A nanobody against RipA, edit by edit

The target is RipA, a helix-turn-helix transcriptional regulator from Actinomycetes, possibly represented here by just one domain. The binding site takes in its N-terminal stretch from Met1 to Gln18, the strand around Tyr68, and a helix bearing Glu105 and Arg108.

Target sequence: MVVPLEAGVDVSAHNHPQHQLTWAPTGLLTMGVGNFRWVVQRSRALWIPGGVDHAVFPNSSVSMVSLYFEPDDCPLRWDAPTVIDATGLVGPLLSHLVTIGADAEDHRARVTAVLWDLMKPMSVATIPTILPTDSLARRVALAIKKDPADPRDLEDWGREVGASPRTLSRRFRAETGVSFASWRTYERLNAALPMLGMGEPISRVARAVGYGTASAFITAFRREIGTTPASYFGGSGAQSRFTRTPGTPPPGGD

Starting nanobody: QVQLQESGGGLVQAGGSLRLSCAASGYTFSFFLMGWYRQAPGKEREFVAAIFDNGYALYADSVKGRFTISRDNAKNTVYLQMNSLKPEDTAVYYCAAYSLRLNVFAYWGQGTQVTVSS

Modelled complex:
Amino acid sequence: MVVPLEAGVDVSAHNHPQHQLTWAPTGLLTMGVGNFRWVVQRSRALWIPGGVDHAVFPNSSVSMVSLYFEPDDCPLRWDAPTVIDATGLVGPLLSHLVTIGADAEDHRARVTAVLWDLMKPMSVATIPTILPTDSLARRVALAIKKDPADPRDLEDWGREVGASPRTLSRRFRAETGVSFASWRTYERLNAALPMLGMGEPISRVARAVGYGTASAFITAFRREIGTTPASYFGGSGAQSRFTRTPGTPPPGGD
Amino acid sequence: QVQLQESGGGLVQAGGSLRLSCAASGYTFSFFLMGWYRQAPGKEREFVAAIFDNGYALYADSVKGRFTISRDNAKNTVYLQMNSLKPEDTAVYYCAAYSLRLNVFAYWGQGTQVTVSS
């Protein structure tokens, strides 16, 4: 199925029993699964196991390609969201498969069989951002998700929401597992990923997500993601605590 | 063989409303996904809306907020409520049903003409 979507026109969280493979031959979108985000674009597709809740956040005008597979008829046994390298023949075969007529059943079966042989999982760093459940801390977190560049520290936010900085700090750490400063850094880096995937200049991306310089952004990005912003979509060799083994469940939902 | 039959097309003034219906017969798939496509003269057929068997709906951006897709699984029928119609909505509207086995919209109606005058 091919669905044209415009930037900011989201698809709400839903599930179905079928496995789904999602790809974007044009444009870029972000797939949300729990607290994790996955960038989908021309070079990367996302496998979503049957029964897993997922949402779509188009970052540009996009042609969303989705394929659906019955678990009983599918040779793949990936039980977690899995990034697929869509370079080489995989992308062109996905494009071809969505254009073949329904009466070409044997041809579709052969193309699908070749896809099974060629689809290889990638190791990709993905940073979870957990929303606080406390009403005041959650209000701060949602404001930062809406504007990642917001410079307000906990003292400023405490005045805004009517709570002490100490209370907010304690709630953030207890409910998200990380400090407010780390949580904001993770949210800023996550917000940067689709901008980088669209080829925006690093200095513009850095400013848009709240860094004063491109150098500061590159340093934070390399520290947390394990690669440079310029090479993130080029490789699967990232070395950070957020690098996931392909085809395995993410760490617990915290 | 599965047959899809559209109805409810016609001529309407800009800002008006129409409701399209699509009845499916031959039964094998009131199931996973049904949808609407449209084709204006000299243009490629384009996606309008689709609806899953659980009632979750997808829309092309150009129609979101103006069009509503719905389905009645007991009647094997899908509907498209079209509000705030514009001249650019003028097209032949096609009902489609998805074959999960083939991973494609495999079944198509003959289409119904919708004409929106300025």

Residues are numbered sequentially along each chain, without an antibody numbering scheme. All structures and binding effects described here come from computation, and none has been measured. Each candidate is made from, and compared with, the best design so far, called the baseline. Every edit is to the binder.

Does Tyr98 to Leu, together with Val104 to Tyr, improve recognition of the target?

Result: No, predicted recognition worsens greatly. In the baseline's CDR3, Tyr98 rests against the target's Tyr68, and Val104 against its Ala102 and Arg108. The candidate has no reliable pose, so its contacts are unknown. Losing a ring at 98 or crowding 104 could be responsible. The baseline stands.

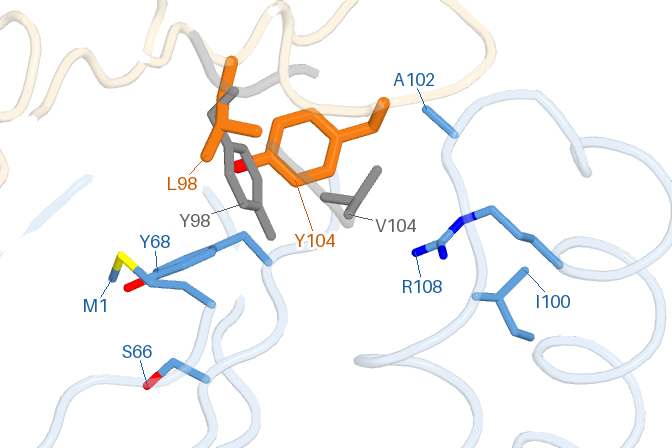
Tyr98 to Leu and Val104 to Tyr, overlaid on the baseline pose near the target's Tyr68, Ala102 and Arg108, with old side chains gray, new ones orange and target residues blue. Throughout, dashed lines are the polar contacts of just the one model drawn; the description keeps to bonds found in a majority of the models.

Is Leu102 to Ser, paired with Asn103 to Ala, harmful or helpful?

Result: Very harmful, apparently, to predicted binding. The binder's Leu102 lies against the target's Ala102 and Glu105, while Asn103 touches its Leu67 and Tyr68 and hydrogen-bonds to the Tyr68 backbone. Serine offers little nonpolar surface and alanine has no amide, which may explain why no dependable pose emerges. Both edits are dropped.

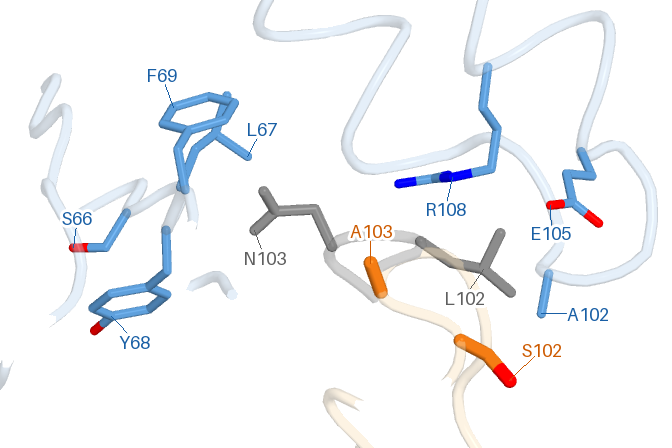
Leu102 to Ser and Asn103 to Ala, overlaid on the baseline pose beside the target's Leu67, Tyr68, Glu105 and Arg108.

Does the variant with Leu100 to Asp and Arg101 to Pro weaken or strengthen association with the target?

Result: It weakens the modelled association sharply. The binder's Leu100 sits against the target's Gln18, Tyr68 and Glu70, and Arg101 forms a salt bridge with its Glu105. The candidate cannot be placed with confidence. Aspartate would bring negative charge near Glu70, while proline removes the bridge and restricts the loop. Neither is kept.

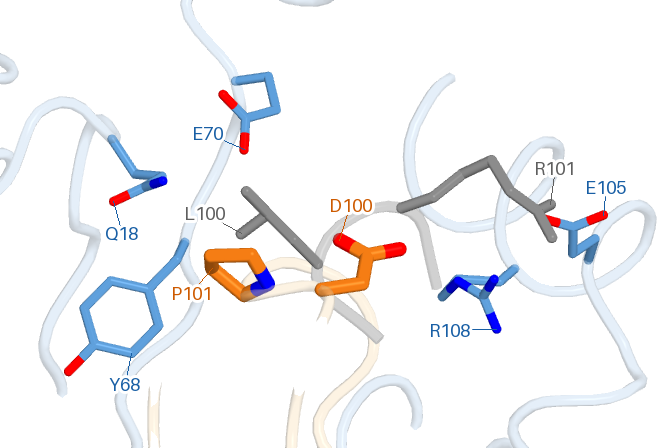
Leu100 to Asp and Arg101 to Pro, with the target's Gln18, Tyr68, Glu70 and Glu105.

Is Tyr56 to Trp, with Phe105 to Leu, harmful or helpful to the complex?

Result: Harmful, and the predicted loss is large. Tyr56, in CDR2, covers the target's Val11, Ser12 and His14 and hydrogen-bonds to the Ser12 backbone. Phe105, in CDR3, meets the target's Met1. The new pose is too uncertain to read, but tryptophan may be too bulky, or leucine may cover Met1 poorly. The baseline is unchanged.

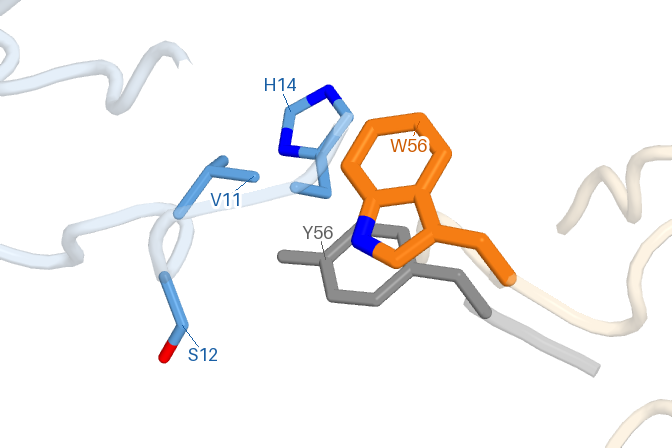
Tyr56 to Trp beside the target's Val11, Ser12 and His14.

True or false: Tyr56 to Phe plus Val104 to Ala makes the nanobody a weaker binder.

Result: False, it is predicted to become much stronger. Phe56 gives up the hydrogen bond to the target's Ser12 but keeps a ring against Val11 and His14. Ala104 only grazes the target's Ala102 and Arg108, where valine made fuller contact. The hydroxyl therefore seems dispensable, and a smaller residue at 104 may let CDR3 settle more comfortably, though neither edit can be credited alone. This candidate becomes the baseline.

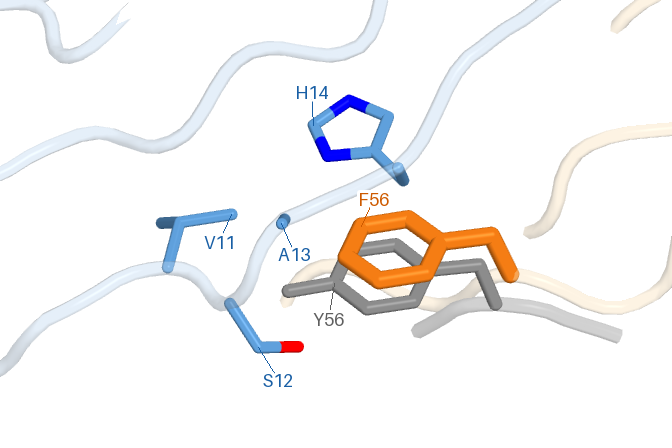
Tyr56 to Phe next to the target's Val11, Ser12 and His14.

Do Ser30 to Thr and Leu102 to Arg leave affinity intact?

Result: No, predicted affinity drops. Position 30, in CDR1, makes no lasting contact either way. Arg102 preserves leucine's contacts with the target's Ala102 and Glu105 and its main-chain hydrogen bond to Arg108, and adds a bond to the Ala102 backbone. These contacts do not explain the decline, although a positive charge near the target's Arg108 might contribute. The edits are discarded.

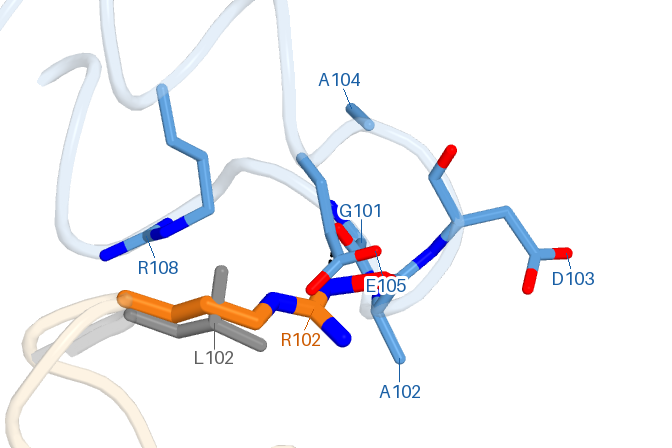
Leu102 to Arg among the target's Ala102, Glu105 and Arg108.

Does Phe32 to Asn, combined with Leu102 to Tyr, confer better recognition of the target?

Result: No, computed recognition is far poorer. Phe32, in CDR1, leans on the target's Gln18 and Tyr68, whereas Asn32 holds no steady contact, and the binder's Leu100 also leaves Gln18. Tyr102 keeps leucine's contacts and adds packing against the target's Arg108. The binder's Phe31 now meets Gln18 and Tyr68, and its Ser30 bonds to the target's Glu70, but these gains seemingly cannot replace the original packing. The baseline stays.

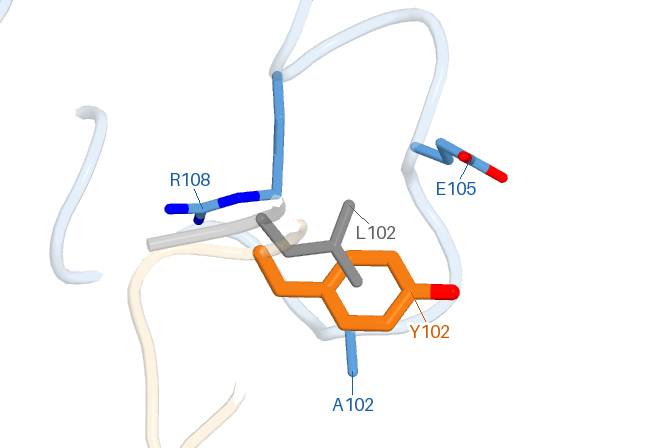
Leu102 to Tyr against the target's Ala102, Glu105 and Arg108.

Is Tyr98 to Val, alongside Arg101 to Glu, harmful or helpful?

Result: Harmful, apparently, with a steep fall in expected binding and no trustworthy pose. Valine cannot supply the broad face that Tyr98 presents to the target's Tyr68. Glutamate at 101 could turn attraction to the target's Glu105 into repulsion. Either might account for the fall, and neither goes forward.

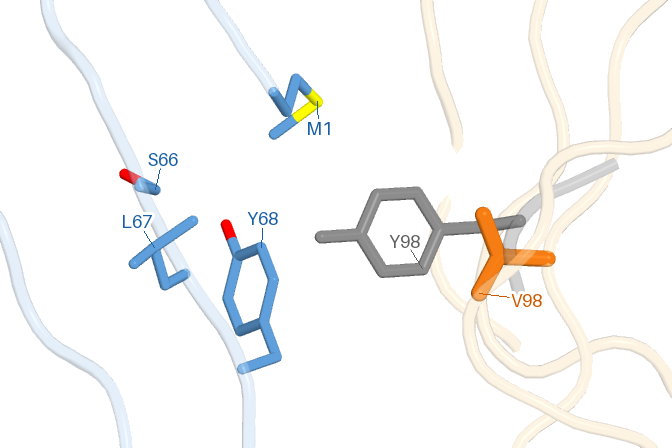
Tyr98 to Val, overlaid on the baseline pose near the target's Met1 and Tyr68.

Does the variant with Phe56 to Leu and Leu58 to Ile weaken or strengthen the association?

Result: It weakens it markedly in the prediction. In the baseline, both CDR2 residues touch the target's Val11, and Phe56 also reaches His14. Now the pose shifts: Leu56 merely brushes the target's Leu5 and Val11, and Ile58 moves onto its Val3 and Pro4, which the framework residue Phe47 abandons. The binder's Phe32 loses Gln18 too. Since both edits stay nonpolar, shape probably matters here. The baseline holds.

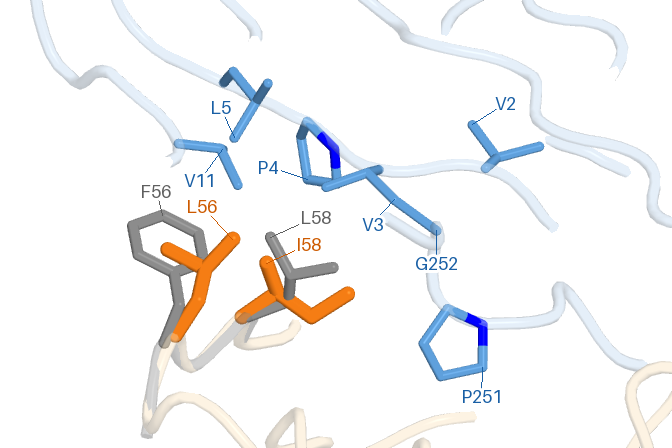
Phe56 to Leu and Leu58 to Ile near the target's Val3, Pro4, Leu5 and Val11, with the old binder overlaid on the new pose.

Is Phe32 to Thr, with Tyr98 to Gln, harmful or helpful to the complex?

Result: Harmful, severely so in the model, which finds no convincing pose. Both original rings press on the target's Tyr68, and Phe32 also meets its Gln18. Smaller polar side chains would probably leave this patch poorly covered. The candidate is set aside.

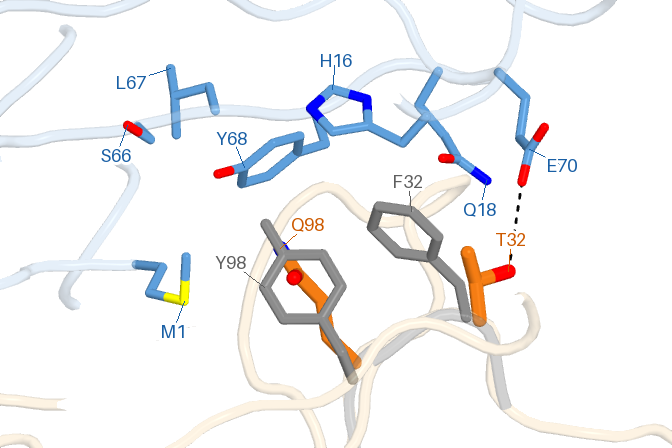
Phe32 to Thr and Tyr98 to Gln around the target's Gln18 and Tyr68.

True or false: Leu100 to Asp plus Asn103 to Ser makes the nanobody a weaker binder.

Result: True, it is predicted to be far weaker, and its pose is unresolved. Aspartate again replaces a nonpolar side chain beside the target's Glu70. Serine can form hydrogen bonds, but may be too short to reach the target's Tyr68 backbone as Asn103 does. Neither edit is retained.

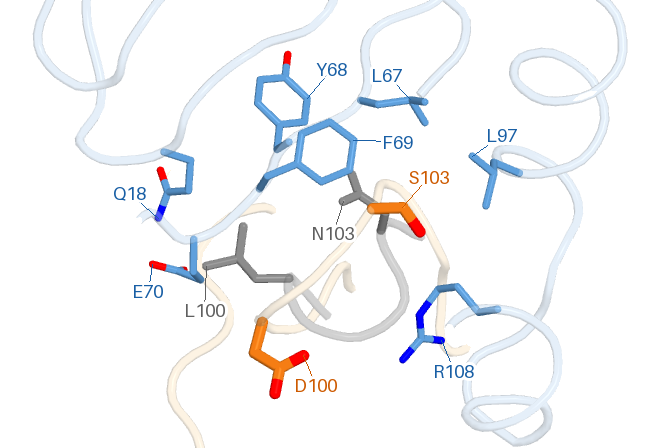
Leu100 to Asp and Asn103 to Ser with the target's Gln18, Leu67, Tyr68 and Glu70.

Do Phe52 to Leu and Leu100 to Phe leave affinity intact?

Result: No, predicted affinity drops a long way. Phe52, in CDR2, lies against the target's His16 and Tyr68, but Leu52 only skims its Val11. Phe100 keeps the target's Gln18 and Tyr68 and loses Glu70. The binder shifts, and although its Asn54 and Phe56 find new partners, its Phe47 comes off the target's Val3 and Pro4. A ring gained at 100 appears not to compensate for one lost at 52. The baseline remains.

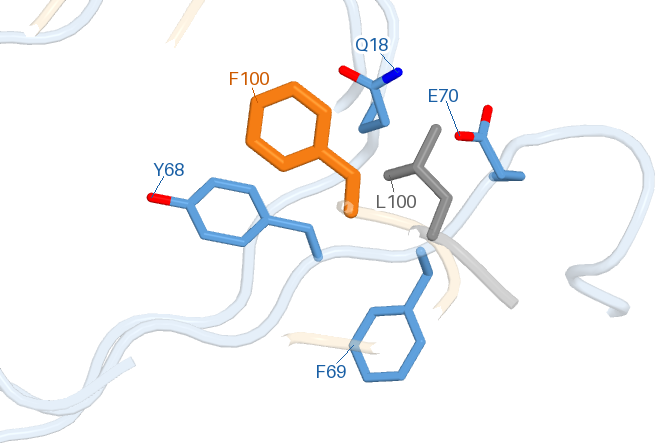
Leu100 to Phe beside the target's Gln18, Tyr68 and Glu70.

Does Ser30 to Asn, together with Ser99 to Asn, improve recognition of the target?

Result: Yes, predicted recognition improves greatly. Neither position, in CDR1 and CDR3 respectively, touches the target consistently before or after. The binder's Arg101 loses its salt bridge to the target's Glu105 and pairs with Asp73 instead. The contacts offer no clear explanation for the gain, though the asparagines may influence loop shape. Both edits enter the baseline.

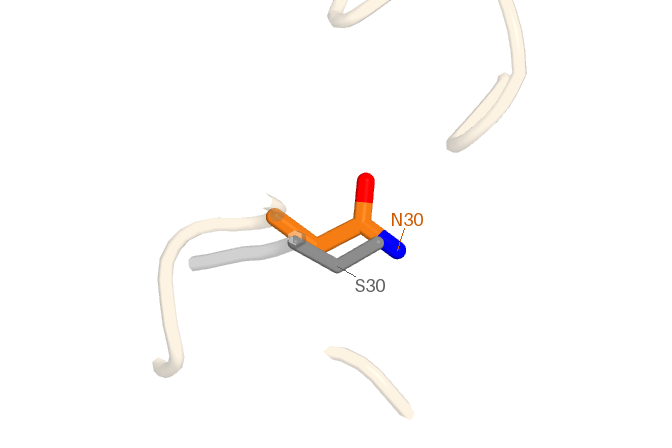
Ser30 to Asn, with no target residue near enough to be drawn.

Is Asn54 to Ser, paired with Leu102 to Arg, harmful or helpful?

Result: Harmful, apparently, and by a wide predicted margin. In this baseline, Asn54 in CDR2 hydrogen-bonds to the backbone of the target's Asn15, a link that serine loses. Arg102 gains a salt bridge to the target's Glu105 and a bond to its Ala102 backbone. As before, arginine's extra contacts accompany a poorer design, though the lost CDR2 bond could share the blame. Both edits are rejected.

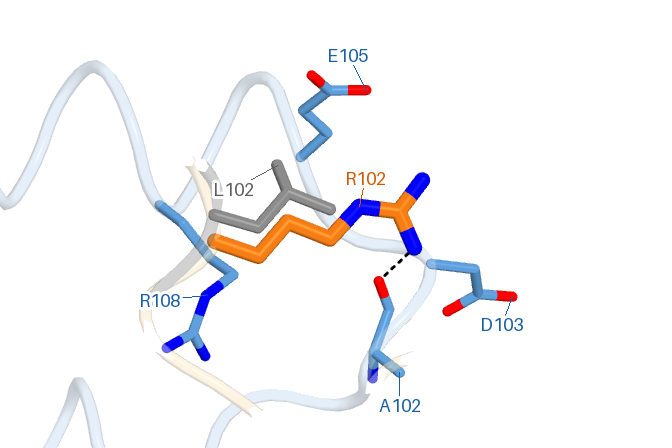
Leu102 to Arg with the target's Ala102, Glu105 and Arg108.

Does the variant with Leu33 to Pro and Phe105 to Tyr weaken or strengthen the association?

Result: It weakens the computed association substantially. Both positions touch the target's Met1 before and after, and the binder's Phe52 joins them, so the contacts do not reveal the cause. Proline may distort the backbone at the end of CDR1, or the added hydroxyl may suit nonpolar methionine poorly. The baseline is kept.

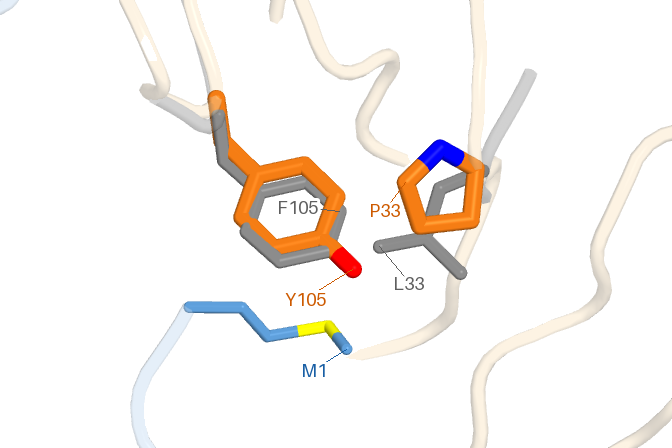
Leu33 to Pro and Phe105 to Tyr around the target's Met1.

The best design overall carries Ser30 to Asn, Tyr56 to Phe, Ser99 to Asn and Val104 to Ala. It is predicted to bind far better than the starting nanobody, with a confidently modelled interface.

Final nanobody: QVQLQESGGGLVQAGGSLRLSCAASGYTFNFFLMGWYRQAPGKEREFVAAIFDNGFALYADSVKGRFTISRDNAKNTVYLQMNSLKPEDTAVYYCAAYNLRLNAFAYWGQGTQVTVSS

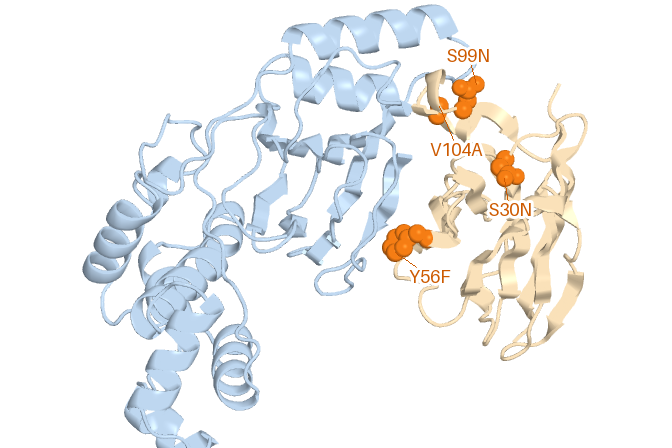
The whole final complex, with the target pale blue, the binder pale orange and side chains that differ from the start as orange spheres.

What does this target want? Since edits come in pairs, preferences at single positions are inferences. The predictions favor surrounding the target's Tyr68 with aromatic rings at binder positions 32, 52 and 98, leucine at 100, and Asn103 bonded to its backbone. They favor nonpolar cover along the target's N-terminal stretch: Leu33 and Phe105 on Met1, Phe47 on Val3 and Pro4, and Phe56 and Leu58 on Val11, with Asn54 reaching the Asn15 backbone nearby. Toward the helix, they favor binder Leu102 and a small residue at 104. Arg101 stays near the target's acidic residues, and asparagines are preferred at 30 and 99 despite making no steady contact.

The predictions argue against stripping away those rings, placing acids at binder positions 100 or 101, shortening Asn54 or Asn103, putting proline at 33 or 101, and adding bulk at 56, 102 or 104. An extra hydrogen bond or salt bridge is not enough, in these models, to make a better design.